Side-chain edits in a minibinder modelled against HxsD

The target is HxsD, a His-Xaa-Ser system protein from Bacteroidales; the sequence used may represent one domain of it. The binding site is a largely helical surface toward its C-terminus, where aliphatic side chains lie among charged ones. All structures and effects described here come from structure prediction, not measurement, and may not reflect real binding.

Target sequence: MTDFRKIAENFIRFSVDTQIYNDTVISKVLYWLTDSYLISRNTSTDTIQSIELKKKEGIFIQEEIDQLERKLNQDFIDYKVRDIVGQETHNIRDILYVKAFANNDEFEDYMLTGE

Starting binder, 73 residues: SNDLEEMKEKFEYAKKLAKKKGKYKILEKNIFNRIEKIIKLFEMLPYIPEETKKGIKEFISVVDEIIELLENQ

Predicted complex (target, then binder):
């Protein structure tokens, strides 16, 4: 998450590198904010998504801005790490379960080919 | 952090067991190298987030499954 800033009294913008954070991760981070904010996601470039948070009522106070920046930084890391671990857990289990019914020779061939 | 140390200990045991069974080279590319990258990812974090702690517990169960498979070889 980069370029986090208030752009109006009720309006925050930040950028997300989509080479690091896929749509699933971004959606999960933003999901918990939909109760408090109007959220828009815009493609800035092929690798950058611009995200805007607008308060439904009132203005941003500085304490809220600081807490939101900290939470977003933490949540992007949390959900990215969880996504990587979930993918690798799934990949390893798929290899193990597919080969659980094979003899040793078939198991050896599968592991060498990375299927 | 106790879960991370448990995972690292079990992973070292799984590698040792795979070498003893003559299966290390078979498992290295697709299994052990993936686990090593995950452990390095966890070691780079300044803290372990709460959702990530759940992921570590699930990953420990994957290492246990590998150990069980090797013991049945």

In the starting model, binder helix 3 lies along target V81, I84, V85 and E88, while helix 4 covers target I92, R93 and L96. Helix 2 and the loop after it meet target I95, F107, E108 and M111. Each variant is made from, and compared with, the best design so far, called the parent. Edited positions always belong to the binder.

1. G55D adds an acidic side chain in helix 4, where the glycine only grazes target V85. The predicted effect on binding is neutral. D55 forms a salt bridge with target R82, but binder F59 loses its packing on target E88, and binder E65 its hydrogen bond to target Y97. These losses may offset the new ion pair, and the parent is retained.

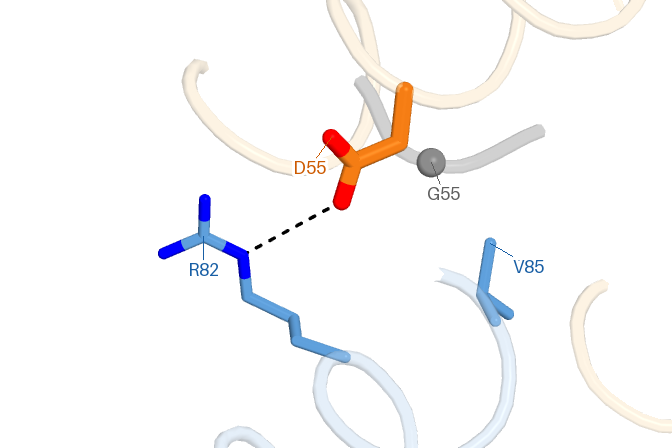
G55D beside target R82 and V85, with the old side chain in gray, the new one in orange and target residues in blue. Dashes in these pictures mark polar contacts in a single prediction; some don't hold up in repeat predictions, and the text doesn't count them.

2. I38K replaces a helix 3 isoleucine that packs against target V85 and E88. Given this edit, the variant is expected to bind less well than the parent. It has no reliable docked position, so its contacts cannot be read. Although lysine could in principle pair with target E88, a long, charged side chain probably fits poorly in a spot partly lined by valine. The edit is dropped.

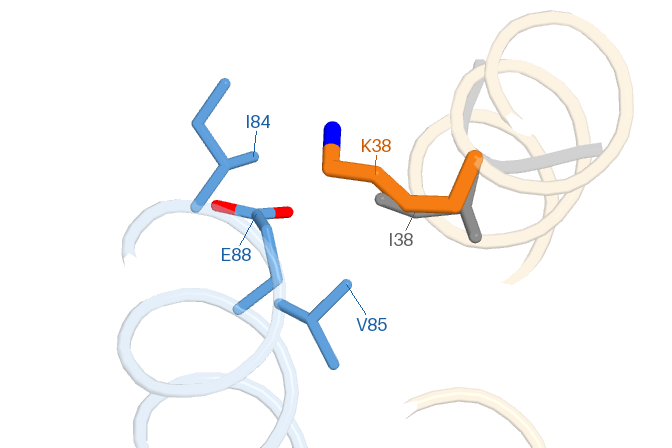
I38K with target I84, V85 and E88.

3. R34N+Y47L alters helix 3 and the following loop. Binder R34 packs on target E88 and I92 and forms a salt bridge with E88, whereas binder Y47 only brushes target Q74 and D78. Predicted binding after these edits is weaker, and the binder cannot be placed with confidence. Asparagine lacks both the reach and the charge of arginine, which makes R34N the likelier cause, but Y47L may contribute. Neither edit is kept.

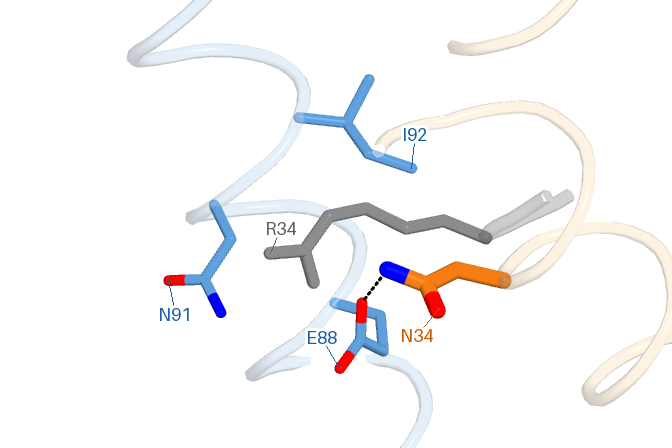
R34N with target E88, N91 and I92.

4. I31W+E51K enlarges a loop residue that rests on target I95 and reverses the charge of a helix 4 residue at the fringe of target R82. This form of the binder is predicted to hold the target less tightly, and its placement is uncertain. An indole may be too bulky for the space beside target I95, and lysine may be repelled by target R82. The two effects cannot be separated, and the parent stands.

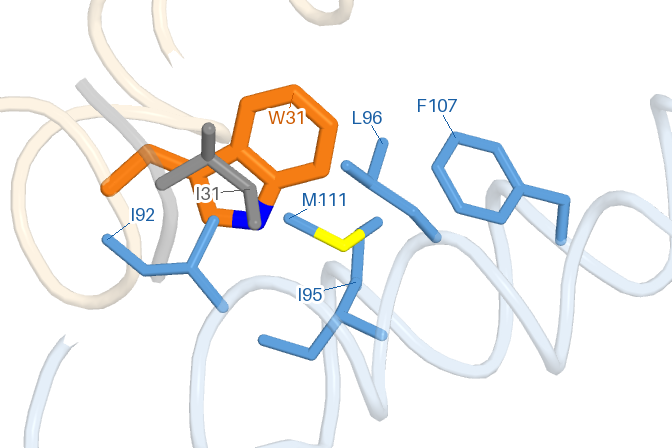
I31W among target I92, I95, L96, F107 and M111.

5. K54I+L69I introduces two isoleucines into helix 4. Binder K54 has no persistent target contact, and binder L69 packs on target L96. The computed effect on binding is neutral. I54 comes only marginally near target R82, while I69 meets target L96 as the leucine did. Exchanging one aliphatic isomer for another seems to leave this contact much as it was, and the edits are not adopted.

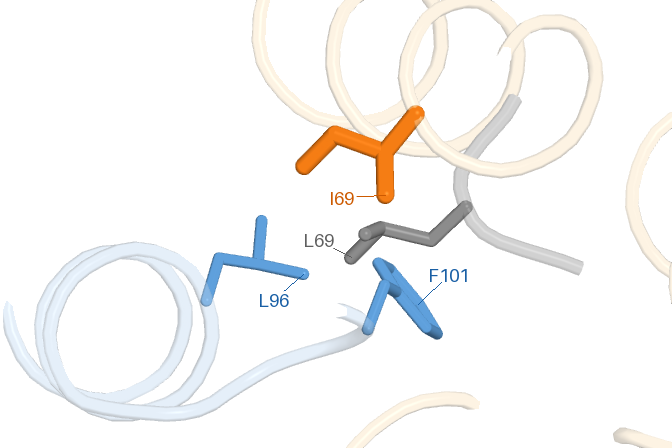
L69I with target L96 and F101.

6. I38V removes one methylene group from the helix 3 side chain that contacts target V85 and E88. The variant is expected to surpass the parent in binding. V38 keeps only the E88 contact, but binder K37 gains a salt bridge with target E88 and binder R34 now packs on target N91. In helix 4, E65 takes over from L69 against target L96 and gives up its hydrogen bond to target Y97. In this background, the smaller side chain may let helix 3 settle so that its basic residues engage more fully. I38V is carried forward.

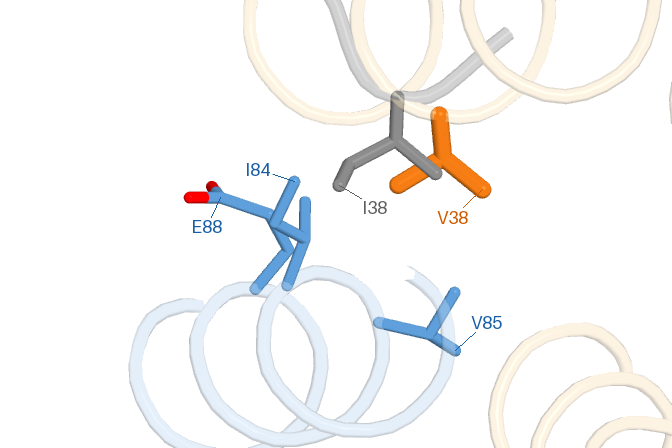
I38V with target I84, V85 and E88.

7. K29E+P49D places an acid in each of two loops. Binder K29 donates a hydrogen bond to the backbone of target G114, and binder P49 packs on target D78. Binding after these edits is predicted to be much weaker. D49 pairs with target R82 and binder T52 gains a hydrogen bond to the same arginine, but E29 makes no lasting contact. Also lost are the hydrogen bond from binder N30 to the target M111 backbone and the packing of binder R34 and F59 on target N91 and E88, respectively. Glutamate cannot donate the bond that lysine did and approaches the target's acidic C-terminus, while removing proline may loosen its loop. Either could explain the decline, and both edits are discarded.

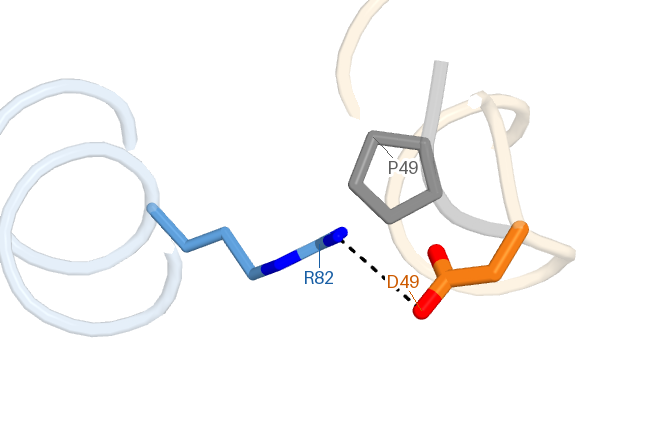
P49D with target R82, the old binder superposed on the new pose.

8. F42V+I66T reduces two hydrophobic side chains: F42 in helix 3, which lies on target V81 and V85, and I66 in helix 4, which lies on target I92. The resulting binder is predicted to grip the target more tightly. V42 has no stable target contact and T66 only skims target I92 and L96. Elsewhere, binder T52 gains a hydrogen bond to target R82 and binder L27 picks up packing on target F107. Less bulk may allow the binder to seat better at both ends of the site, although neither edit can be credited alone. Both enter the parent.

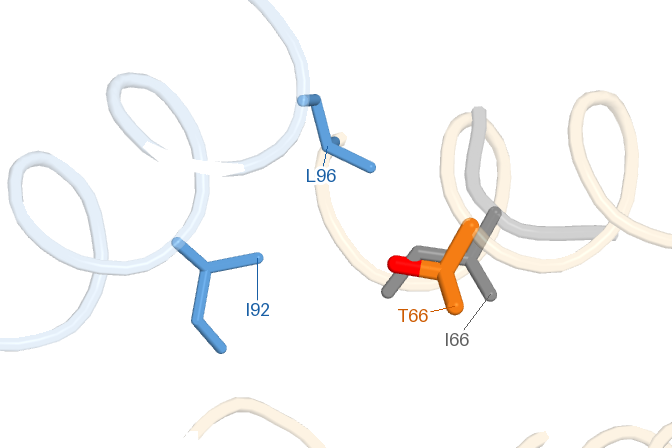
I66T with target I92 and L96.

9. L41E+E51N changes a helix 3 leucine that packs on target I84 and a helix 4 glutamate that now packs on target R82. The modelled effect on binding is neutral. E41 still touches I84 and adds a salt bridge with target K80, while N51 stays against R82. The new ion pair may merely compensate for reduced hydrophobic surface or for the charge removed near R82. The parent is unchanged.

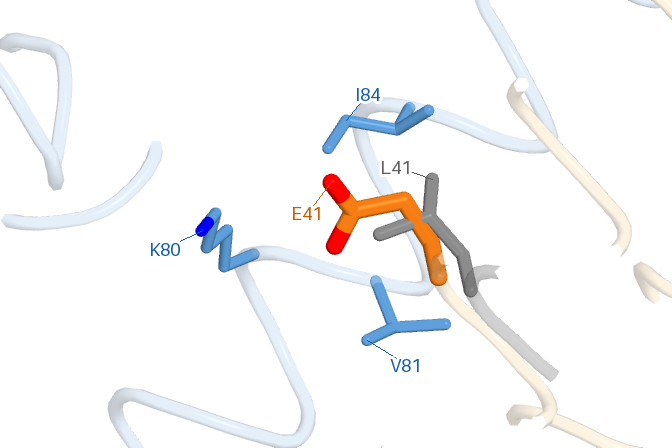
L41E with target K80, V81 and I84.

10. R34L replaces the helix 3 arginine that lies across target E88, N91 and I92 and forms a salt bridge with E88. With this edit, the variant is expected to fall far short of the parent in binding. L34 still packs on E88 and I92, but the salt bridge and the N91 contact disappear. Helix 2 also shifts: binder I26 leaves target E108 and M111, and binder L27 leaves target F107. Binder K23 gains a hydrogen bond to the target A100 backbone, and binder I31 and V38 reach target L96 and I84, respectively, evidently without making up the loss. Because the edit stands alone, it suggests that arginine's charge and length help fix the register of the whole interface. R34 is retained.

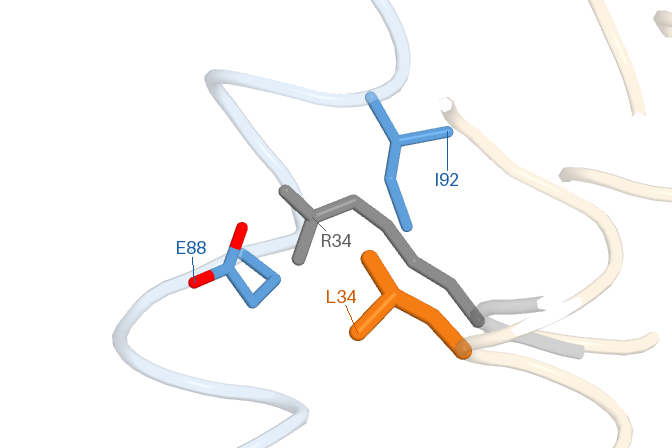
R34L with target E88 and I92, the old binder superposed on the new pose.

11. E58D shortens a helix 4 acid that both packs against target R93 and forms a salt bridge with it. Predicted binding is about the same afterward. D58 preserves the salt bridge without the packing, suggesting that the extra methylene adds little as long as the carboxylate reaches the arginine. The parent keeps E58.

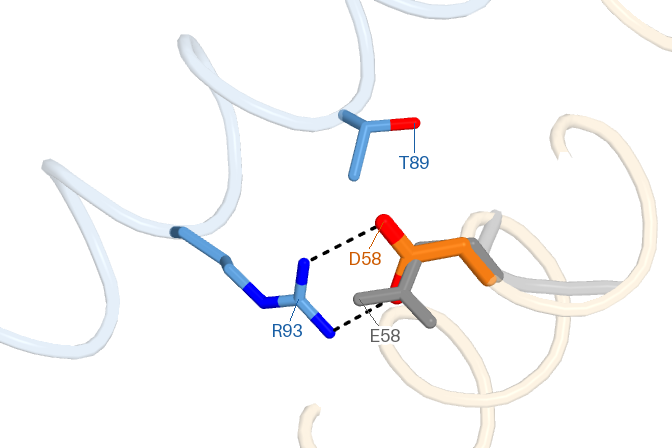
E58D with target T89 and R93.

12. V38I+L69M restores the original isoleucine in helix 3 and puts a flexible side chain near the end of helix 4. In the parent, V38 contacts target E88 and L69 contacts target K99. This form is predicted to hold the target about as tightly. I38 regains target V85, and M69 spans target L96 and K99. The earlier advantage of valine may depend on neighbors such as F42, since replaced, or methionine may mask a small cost. Neither edit is taken up.

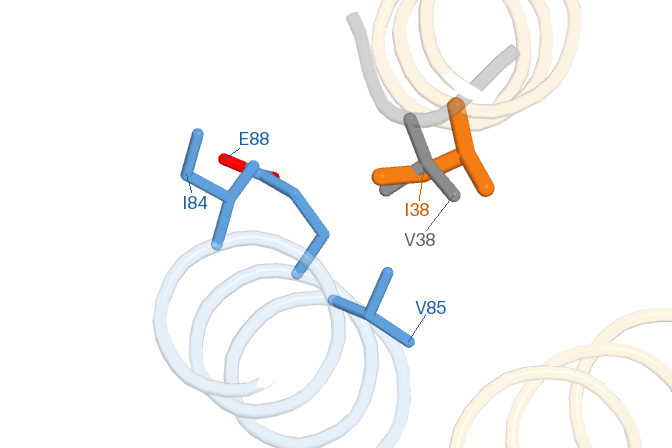
V38I with target I84, V85 and E88.

13. T52N changes a residue near the start of helix 4 that hydrogen-bonds to target D78 and R82 and packs on R82. The expected effect on binding is neutral. N52 bonds to R82 and to the D78 backbone, while binder E51 loses its packing on R82 and binder N30 its bond to the target M111 backbone. Either small polar side chain appears able to link the two target residues. T52 remains.

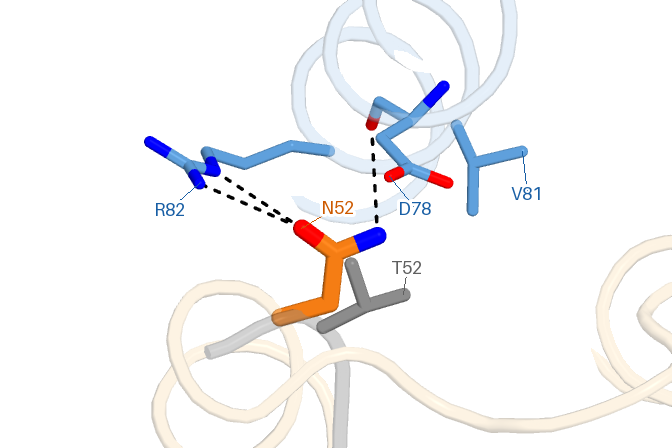
T52N with target D78, V81 and R82.

14. T66I+Q73N returns position 66 to isoleucine and shortens the binder's last residue. T66 lies at the margin of target I92 and L96, and Q73 at the margin of target K99. Given these edits, the variant is expected to roughly equal the parent in binding. I66 packs on both I92 and L96, but N73 has no consistent contact and binder L27 comes off target F107. Closer packing here may trade against packing by helix 2. The result hints, without proving it, that F42V mattered more than I66T in variant 8. The parent is kept.

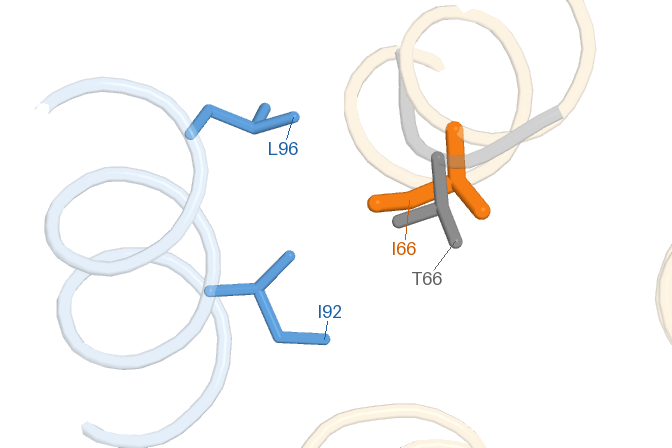
T66I with target I92 and L96.

15. I35L moves the branch point of a helix 3 side chain that makes only glancing contact with target I92. Binding after this edit is computed to be weaker. L35 now packs on I92 and binder I26 reaches target L112, but binder F59 loses its contact with I92 and binder T52 its hydrogen bond to target D78. Leucine may displace the phenylalanine and so disturb helix 4. The edit is rejected.

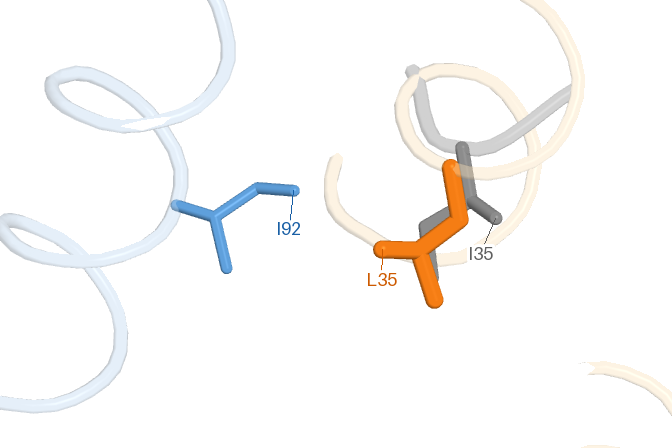
I35L with target I92.

16. V63I adds a methylene group to a helix 4 residue that has no regular contact with the target. The V63I form is predicted to grip the target more tightly. I63 likewise stays clear of the target, and the only gain is packing of binder L41 on target K80. The contacts do little to explain the result, though improved packing within the binder is possible. V63I is carried forward.

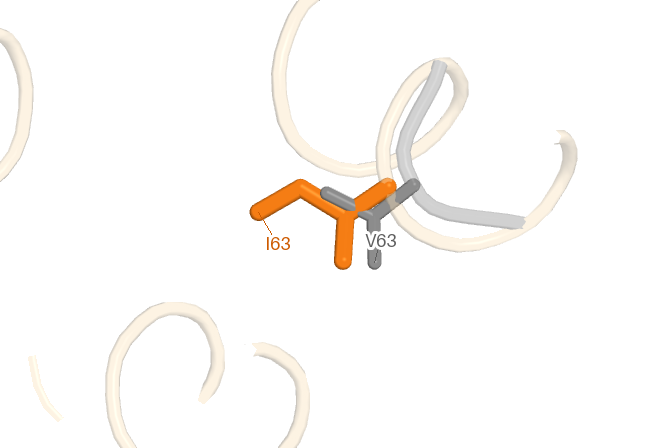
V63I, with no target residue near enough to be drawn.

17. M7L+R34L combines an edit in helix 1, where M7 does not engage the target, with replacement of the arginine that contacts target E88, N91 and I92. The predicted effect on binding is strongly unfavorable, and no dependable pose emerges. M7L is not tested alone, but variant 10 suggests that losing R34 and its salt bridge to target E88 is sufficient explanation. Neither edit is kept.

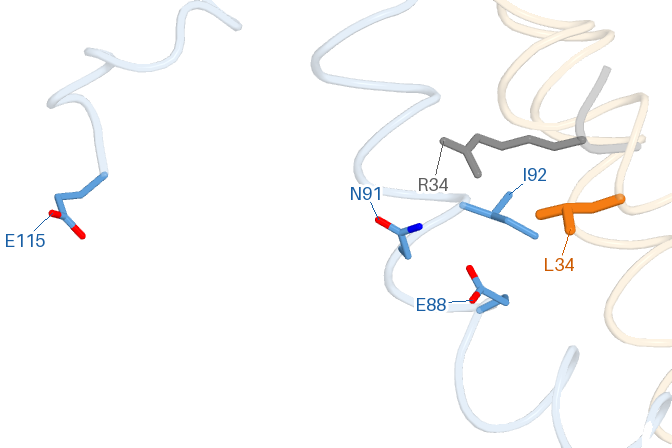
R34L with target E88, N91, I92 and E115.

The best design overall is variant 16, which carries I38V+F42V+V63I+I66T. It is predicted to bind far better than the starting binder, and its interface is modelled with confidence.

Final binder: SNDLEEMKEKFEYAKKLAKKKGKYKILEKNIFNRIEKVIKLVEMLPYIPEETKKGIKEFISVIDETIELLENQ

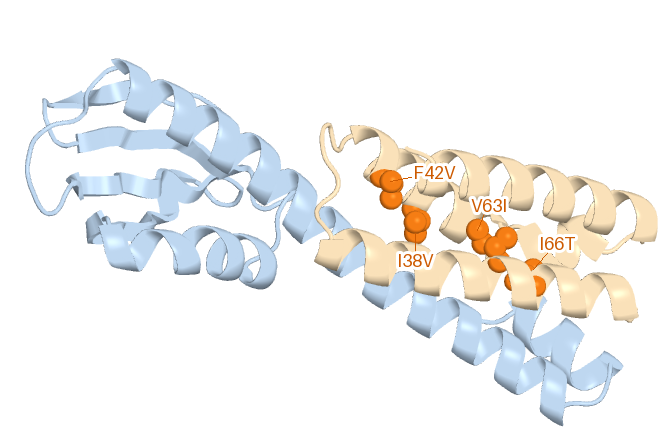
The final complex, with the target in pale blue, the binder in pale orange and side chains that differ from the start as orange spheres.

For this target, the predictions favor a long, basic side chain at binder position 34, reaching target E88 while lying across N91 and I92, with binder K37 pairing with the same glutamate. They favor a compact aliphatic residue at 38, isoleucine over leucine at 35 and isoleucine over valine at 63. A small residue at 42 is plausibly helpful, while 66 accepts threonine or isoleucine. Along helix 4, a small hydrogen-bonding residue at 52 suits target D78 and R82, and either acid at 58 suits target R93. Position 69 accepts several nonpolar side chains, and 41 tolerates leucine or glutamate.

Binder F59 and V62 cover target I92, S61 and E65 engage target R93, and K23, I26, L27 and N30 meet the patch formed by target F107, E108 and M111, although none of these positions is edited. The predictions weigh most clearly against leucine in place of R34, and also against lysine at 38. They disfavor K29E+P49D, I31W+E51K and R34N+Y47L as pairs, without assigning blame within them. An added salt bridge or hydrophobic contact does not by itself improve predicted binding, particularly when contacts elsewhere are lost.